# Recognizing a helix and loop on an ASCH domain

A protein surface that mixes greasy and charged groups poses a double problem: a partner must cover the hydrocarbon without stranding the charges. The site studied here, on an ASCH domain-containing protein from Betaproteobacteria, was such a surface, and the binder was a 72-residue miniprotein. All structures and binding outcomes below were computed predictions, not measurements.

Target sequence: MKALSIRQPWAWLIVRPDLTDPQQRAAAVAAGEIKDIENRTWATKHRGPFLVHAGQTFDMEGYLWVKGRFPKIPLPRPGQYDLGGIVGQAVLTDSIPPEKARDGQLTSRWYMGEHAFVVGDSKPLPFRKVKGKLNFFEVKPEETQP

Starting binder: MKYVELDGMEVTERDYYMAMAALGVIDSYLNKGDDAEAYEFARDYVQQYKSREFREFYLRLLNRHIERRLRQ

The predicted pose of the binder on its target:
């Protein structure tokens, strides 16, 4: 299955393992409190399910930005995140070039002005240590098993 | 790259604003009475600096702020 490496806390914000109640998850979606845009400087033709791989590096600047902008999101402290492995799965439904996304077409609070990968339908998976690669990369079924 | 003085240390402008934001997060924990979490956050925050000198400097800065707030 294809995987995408994403720095923490951004991987956690897509997967939201804290939202175990479907009604709470639906409310967070409606409130715009689940990350539904992955920002990249490149486009992709991939569509459908992918594994969310948490990178080795924590984005402290991003963490502080999220704490300020989304104070209701119960972000774990920076040292409490899983790093360097699979943390969940999601579905990629679109890859929108910046010239279309910036024209007010994409109103998500998670859009930052680059190519927009529209993601959703996420769920947590048991953590599995896997080396990350650039772009979408293949992960064998046995590498995703506990 | 621009530098500014913070508590006797010359730091980048980016690191200055990062430290100011970190103090805000600490204040958020302290306002909820989560004192232990404020100290743990300070320890987490400084791990981003590869220099031991910078880690010690920022940890003193953040811990001093926590202690000052707790005396109020």
């Amino acid at each position: 299955m294809k995987a995408l490496s994403i720095r923490q806390p951004w991987a956690w914000l897509i997967v939201r393992p804290d939202l175990t109640d479907p009604q709470q998850r639906a409310a967070a979606v409606a409130a715009g409190e689940i990350k539904d845009i992955e920002n990249r400087t490149w486009a992709t033709k991939h569509r459908g399910p992918f594994l969310v791989h948490a990178g080795q590096t924590f984005d402290m600047e991003g963490y502080l930005w999220v704490k300020g902008r989304f104070p209701k999101i119960p972000l774990p402290r920076p040292g409490q995140y899983d790093l360097g492995g699979i943390v969940g799965q999601a579905v990629l439904t679109d890859s929108i070039p910046p010239e279309k996304a910036r024209d007010g077409q994409l109103t998500s609070r998670w859009y930052m002005g680059e190519h927009a990968f529209v993601v959703g339908d996420s769920k947590p998976l048991p953590f599995r240590k896997v080396k990350g690669k650039l772009n979408f990369f293949e992960v064998k079924p046995e590498e995703t098993q506990p | 790259m621009k530098y500014v003085e913070l508590d006797g240390m010359e730091v980048t402008e980016r690191d200055y604003y990062m430290a100011m934001a970190a103090l805000g997060v600490i204040d958020s924990y302290l306002n909820k009475g989560d004192d232990a979490e404020a100290y743990e956050f300070a320890r987490d925050y400084v791990q981003q600096y590869k220099s031991r000198e910078f880690r010690e400097f920022y940890l003193r800065l953040l811990n001093r702020h926590i202690e000052r707030r707790l005396r109020q």

The target offered helical residues M60, E61, Y63, L64 and K67, together with loop residues R77, P78 and G79. The binder's first helix faced the helical patch, while its second reached both patch and loop. Each variant was compared with the parent, meaning the best design up to that point.

## 1. Positions 18 and 48

M18->L with Q48->F was predicted to be strongly deleterious. In the parent, M18 on the first helix lay against target M60, E61 and L64, and Q48 on the second met M60. The variant could not be placed reliably on the target. Branched leucine or bulky phenylalanine may have fitted poorly, although both suit greasy surfaces in principle.

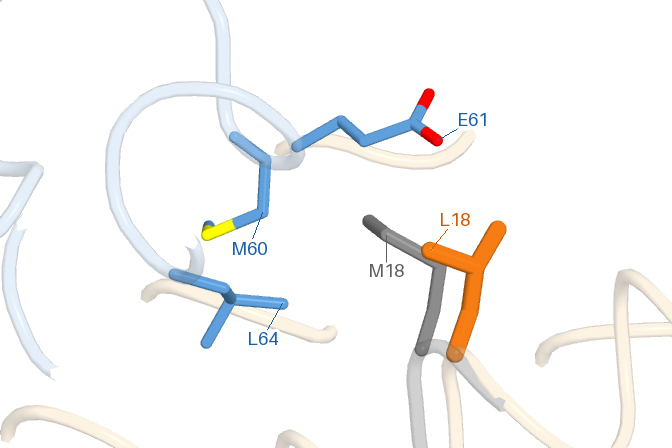
M18->L beside target M60, E61 and L64, with the old side chain gray, the new one orange and target residues blue. These views use one predicted model apiece and draw its polar contacts as dashes; a bond that most other predictions lack is treated as absent in the text.

## 2. Positions 14 and 44

Predicted binding fell sharply with R14->E and D44->A. Binder R14 had formed a salt bridge with target E61. Binder D44 had paired with target R77, touched P78 and hydrogen-bonded to the G79 backbone. No convincing complex emerged, plausibly because glutamate would repel E61 and alanine could make neither polar interaction.

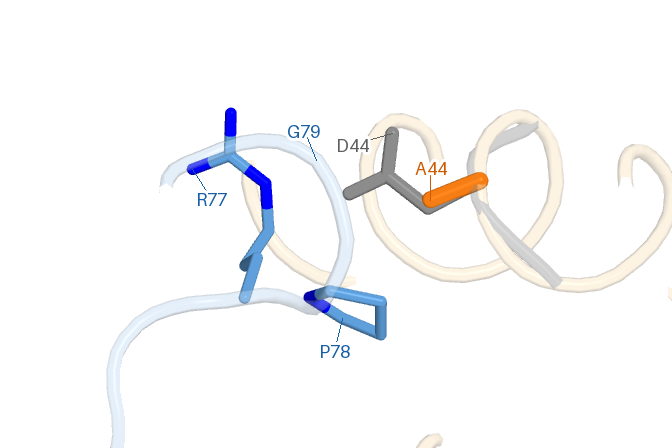
D44->A overlaid on the parent's pose, with target R77, P78 and G79.

## 3. Positions 40 and 48

The variant carrying E40->K and Q48->N ranked far worse. These second-helix residues had rested on target R77 and M60, respectively, and their new positions were uncertain. Lysine would bring positive charge toward the arginine, while the shorter asparagine might fall short of the methionine.

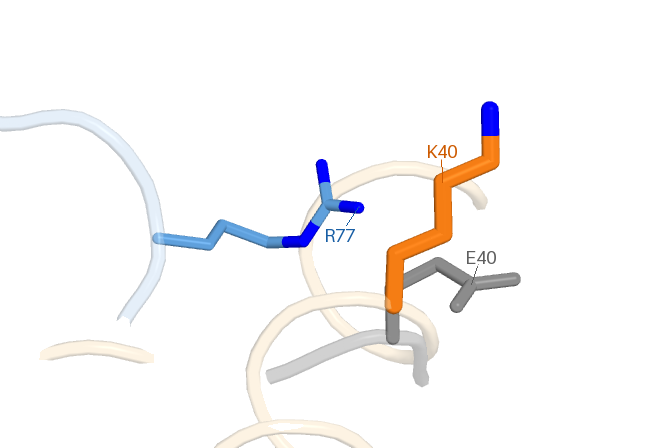
E40->K superimposed on the parent's pose near target R77.

## 4. Positions 18 and 44

Combining M18->H with D44->A was predicted to diminish binding greatly, and left no dependable pose. A polar ring replaced the flexible methionine that had covered target M60, E61 and L64. Alanine again removed the carboxylate serving target R77 and G79, so histidine's own effect could not be separated.

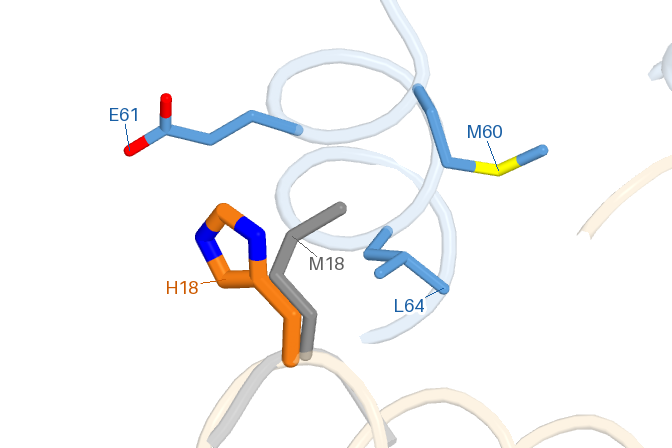
M18->H next to target M60, E61 and L64.

## 5. Positions 21 and 29

A21->L and Y29->D together reduced predicted binding severely. On the first helix, A21 had sat against target L64, while Y29 only grazed target Y63 and R77. With the binding mode unresolved, crowding by leucine and loss of the tyrosine ring both remained possible causes.

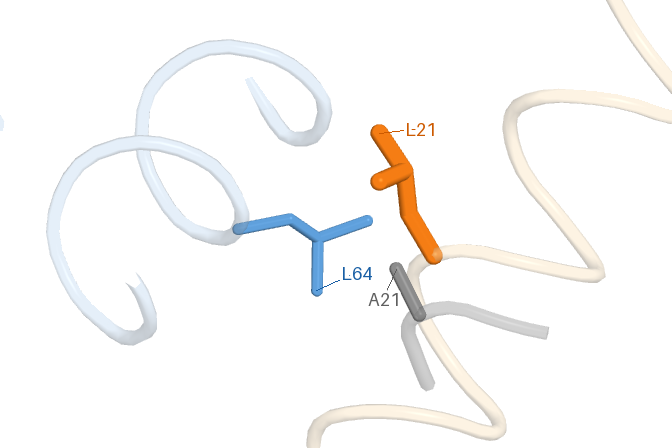
A21->L alongside target L64.

## 6. Positions 29 and 44

Y29->M with D44->Y ranked worse. Binder M29 reached target R77, and Y44 lay over P78 and G79, but the salt bridge and backbone hydrogen bond from position 44 vanished. Binder F41 and Y45 gained contact with target M60 and L64, respectively, whereas M18 left L64, and E37 and E40 lost their interactions with R77. The new packing apparently did not repay these losses.

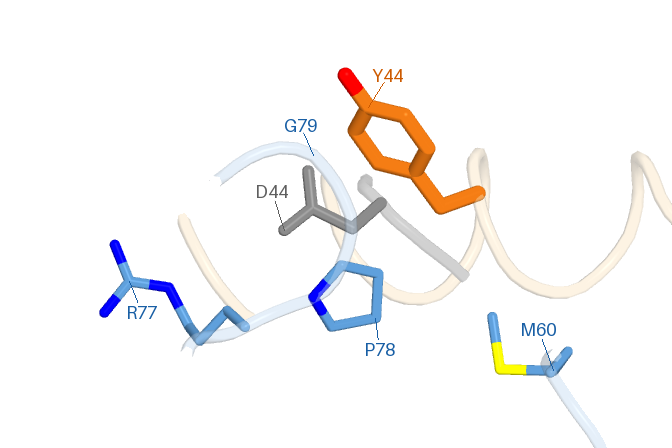
D44->Y among target M60, R77, P78 and G79.

## 7. Positions 45 and 48

A large drop in predicted binding followed Y45->G and Q48->T. Both original side chains had covered target M60 from the second helix, and no trustworthy arrangement was found without them. The smaller residues probably exposed the methionine, and glycine may also have loosened the helix.

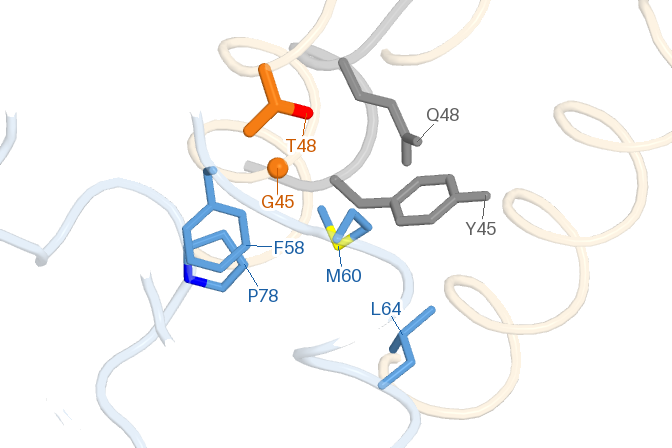
Y45->G and Q48->T with target F58, M60, L64 and P78.

## 8. Positions 21 and 37

Pairing A21->L with E37->D was predicted to be deleterious. Binder L21 still touched target L64, and D37 on the second helix kept the salt bridge to target R77 while also packing against it. These contacts did not explain the decline. They did show that leucine could be accommodated, suggesting that Y29->D contributed to the lost pose in variant 5.

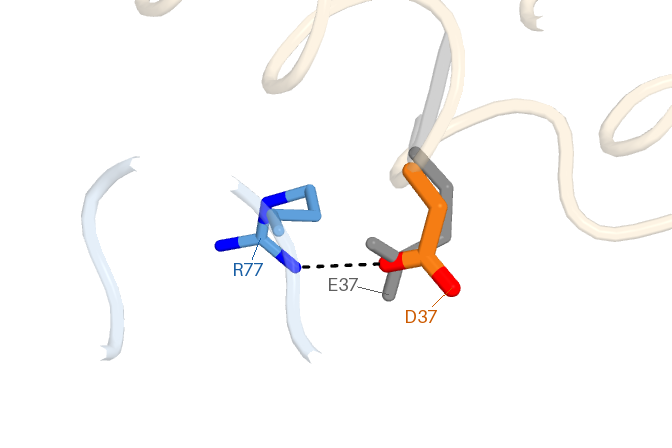
E37->D beside target R77.

## 9. Positions 40 and 48

With E40->Y and Q48->R, the design ranked far below the parent. The earlier contacts with target R77 and M60 gave way to an ill-defined complex. Tyrosine can stack on arginine but may have been too bulky here; alternatively, a charged side chain may have suited the methionine poorly.

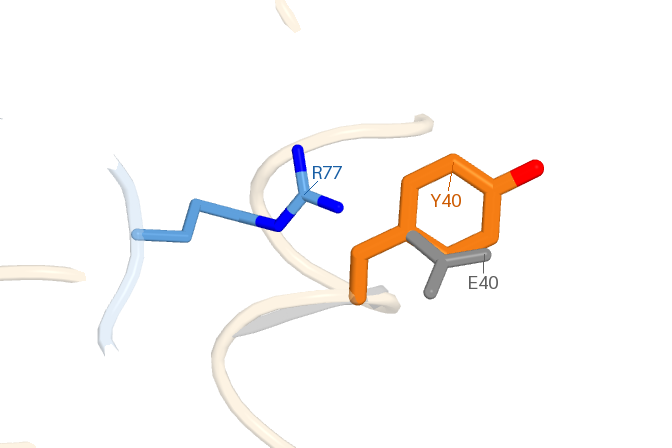
E40->Y laid onto the parent's pose by target R77.

## 10. Positions 40 and 44

E40->L with D44->E was predicted to boost binding. Binder L40 packed against target R77, as glutamate had. E44 preserved the R77 salt bridge, the P78 contact and the hydrogen bond to the G79 backbone, and added packing against R77 and G79. Binder Y29 also settled onto R77.

Arginine has a hydrocarbon stem as well as a charged tip, so leucine plus a longer acid plausibly satisfied both parts. Neither replacement could be credited alone, and both were carried forward in the new parent.

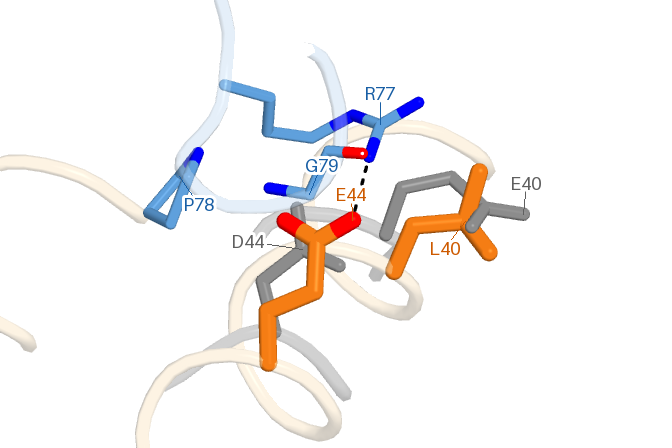
D44->E and E40->L with target R77, P78 and G79.

## 11. Positions 29 and 44

Introducing Y29->N and E44->V was predicted to be highly deleterious, and no credible pose remained. Both parent residues had pressed on target R77. Asparagine offered less surface than tyrosine, and valine could supply neither the salt bridge nor the hydrogen bond to target G79.

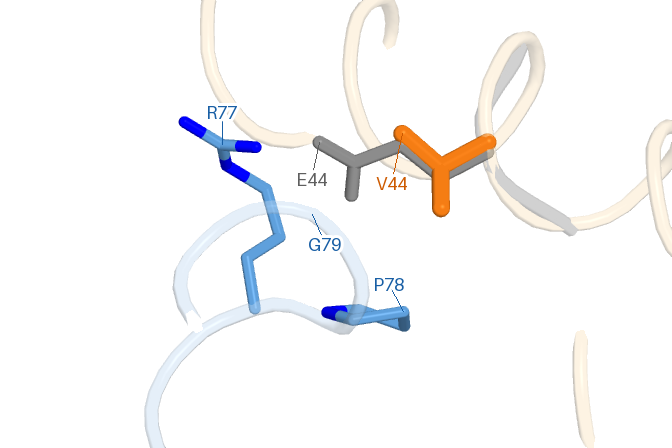
E44->V overlaid on the parent's pose at target R77, P78 and G79.

## 12. Positions 25 and 45

Predicted binding was much reduced by V25->I with Y45->M. Binder V25, on the first helix, had touched target K67, and Y45 had touched M60. Although both replacements kept hydrophobic character, the binder's placement became uncertain, hinting that shape mattered at one or both positions.

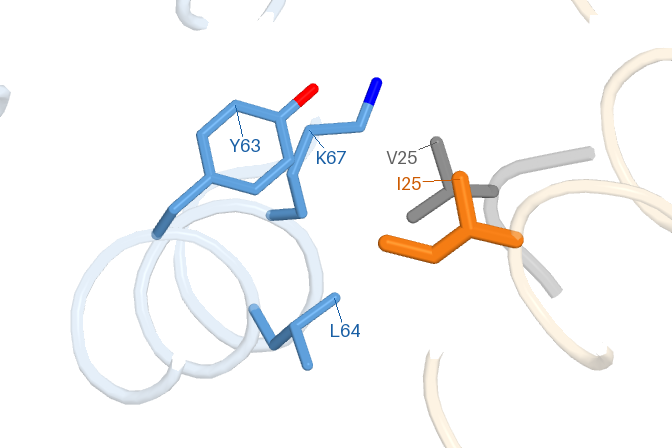
V25->I near target Y63, L64 and K67.

## 13. Positions 35 and 48

D35->V with Q48->H improved predicted binding. Position 35, on the second helix, made no lasting target contact before or after, while H48 took over glutamine's contact with target M60. A compact polar ring may lie well against methionine, but an indirect effect of valine was also possible, and the contacts did not settle the matter. This variant became the parent.

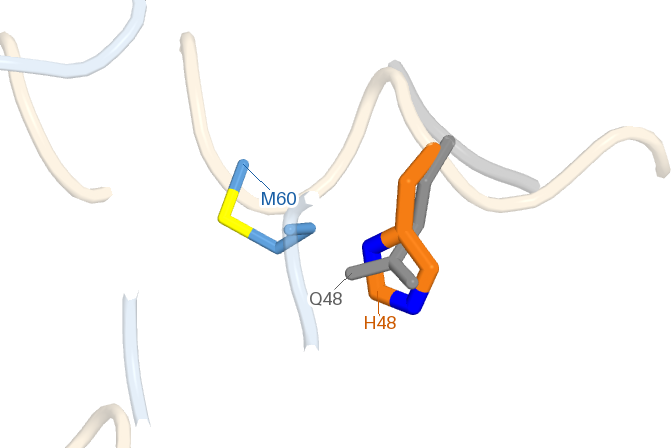
Q48->H against target M60.

## 14. Positions 3 and 37

Y3->M with E37->D was predicted to be neutral. Position 3, in the binder's first strand, had no steady contact with the target as either residue. In this parent E37 merely packed on target R77, and D37 added a salt bridge. That may have offered little with binder E44 already pairing the arginine, and the parent was retained.

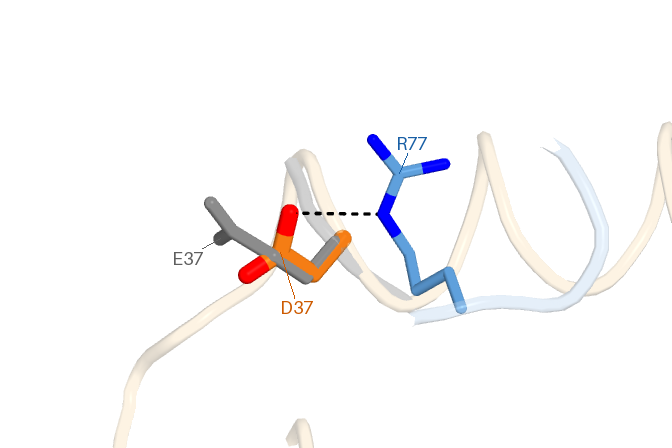
E37->D and its neighbor on the target, R77.

## 15. Positions 14 and 45

The R14->H and Y45->E variant ranked much worse. Its pose differed: having lost the salt bridge to target E61, position 14 hydrogen-bonded to the backbone of target K140 and touched P141 and E142. Binder E45 met target M1 instead of M60. Removing a positive charge and putting an acid by the hydrophobic patch probably disfavored the original site.

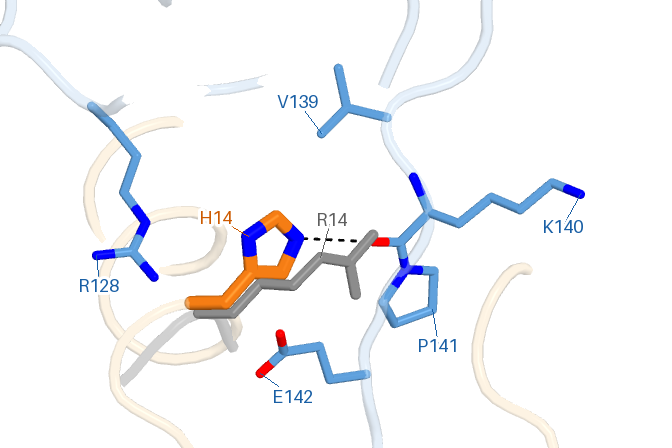
R14->H with target R128, V139, K140, P141 and E142, the old binder laid onto the new pose.

## 16. Positions 14 and 41

R14->Y together with F41->E was predicted to weaken binding markedly, leaving the pose undetermined. Tyrosine could not replace the ion pair with target E61. Binder F41, on the second helix, had spanned target Y63 and P78, ring surfaces where a carboxylate would likely shed water with little return.

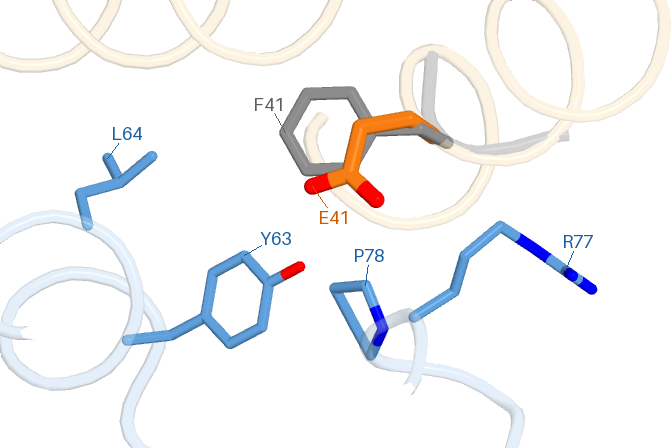
F41->E superimposed on the parent's pose amid target Y63, L64, R77 and P78.

## 17. Positions 14 and 41

For R14->E with F41->I, predicted binding was again far poorer, with no reliable complex. Isoleucine stayed hydrophobic but lacked the flat face that had met target Y63 and P78. Because glutamate would also confront target E61 with like charge, the need for an aromatic ring remained unproven.

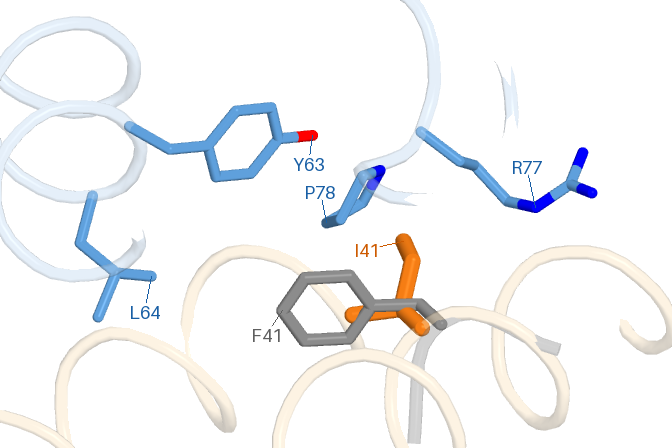
F41->I laid onto the parent's pose among target Y63, L64, R77 and P78.

## 18. Positions 14 and 45

R14->Q with Y45->W ranked well behind the parent, by a wide margin, and yielded no secure placement. Glutamine could hydrogen-bond to target E61 but not balance its charge, and tryptophan may have overfilled tyrosine's place at target M60.

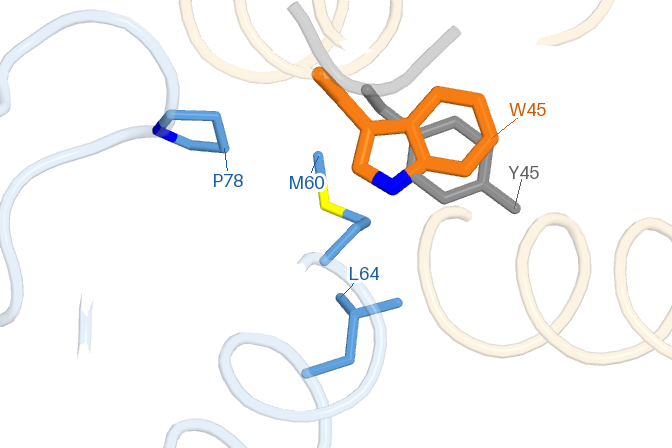
Y45->W near target M60, L64 and P78.

## 19. Positions 44 and 48

E44->I and H48->V were jointly predicted to diminish binding steeply. The binder lost both the acid that engaged target R77 and G79 and the ring that met M60, and its pose was unresolved. Both new residues were also beta-branched, a shape that helices accommodate less readily.

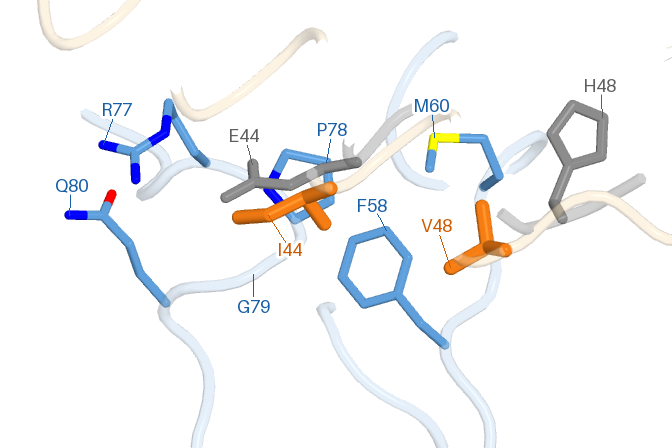
E44->I and H48->V overlaid on the parent's pose with target F58, M60, R77, P78, G79 and Q80.

## The final design and what the site favors

Variant 13 was the best overall, carrying D35->V, E40->L, D44->E and Q48->H. It ranked far better than the starting binder, and its interface was predicted with confidence.

Final binder: MKYVELDGMEVTERDYYMAMAALGVIDSYLNKGDVAEAYLFAREYVQHYKSREFREFYLRLLNRHIERRLRQ

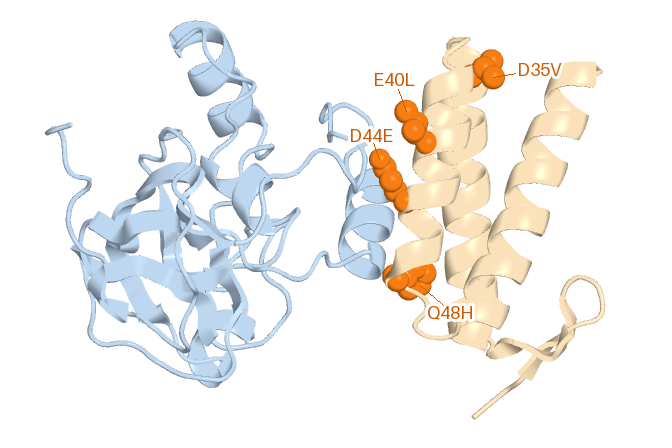
The whole final complex, with the target pale blue, the binder pale orange and side chains that differ from the start as orange spheres.

At the target loop, the predictions favored an acid at binder position 44, with glutamate in the best design pairing with R77 and accepting a hydrogen bond from the G79 backbone. Binder Y29, E37 and L40 packed around that arginine, and either acid served at position 37 in the final background.

At the target helix, they favored a positive charge at binder position 14 opposite E61, and close-fitting cover nearby: flexible M18 over M60 and L64, small A21 at L64, V25 at K67, aromatic F41 between Y63 and P78, and the rings of Y45 and H48 on M60.

The predictions argued against removing the charge at 14 or 44, placing a cation near target R77, putting acids at 41 or 45, or assuming that one hydrophobic shape could stand in for another. Since every variant carried paired replacements, these preferences for individual positions remained inferences.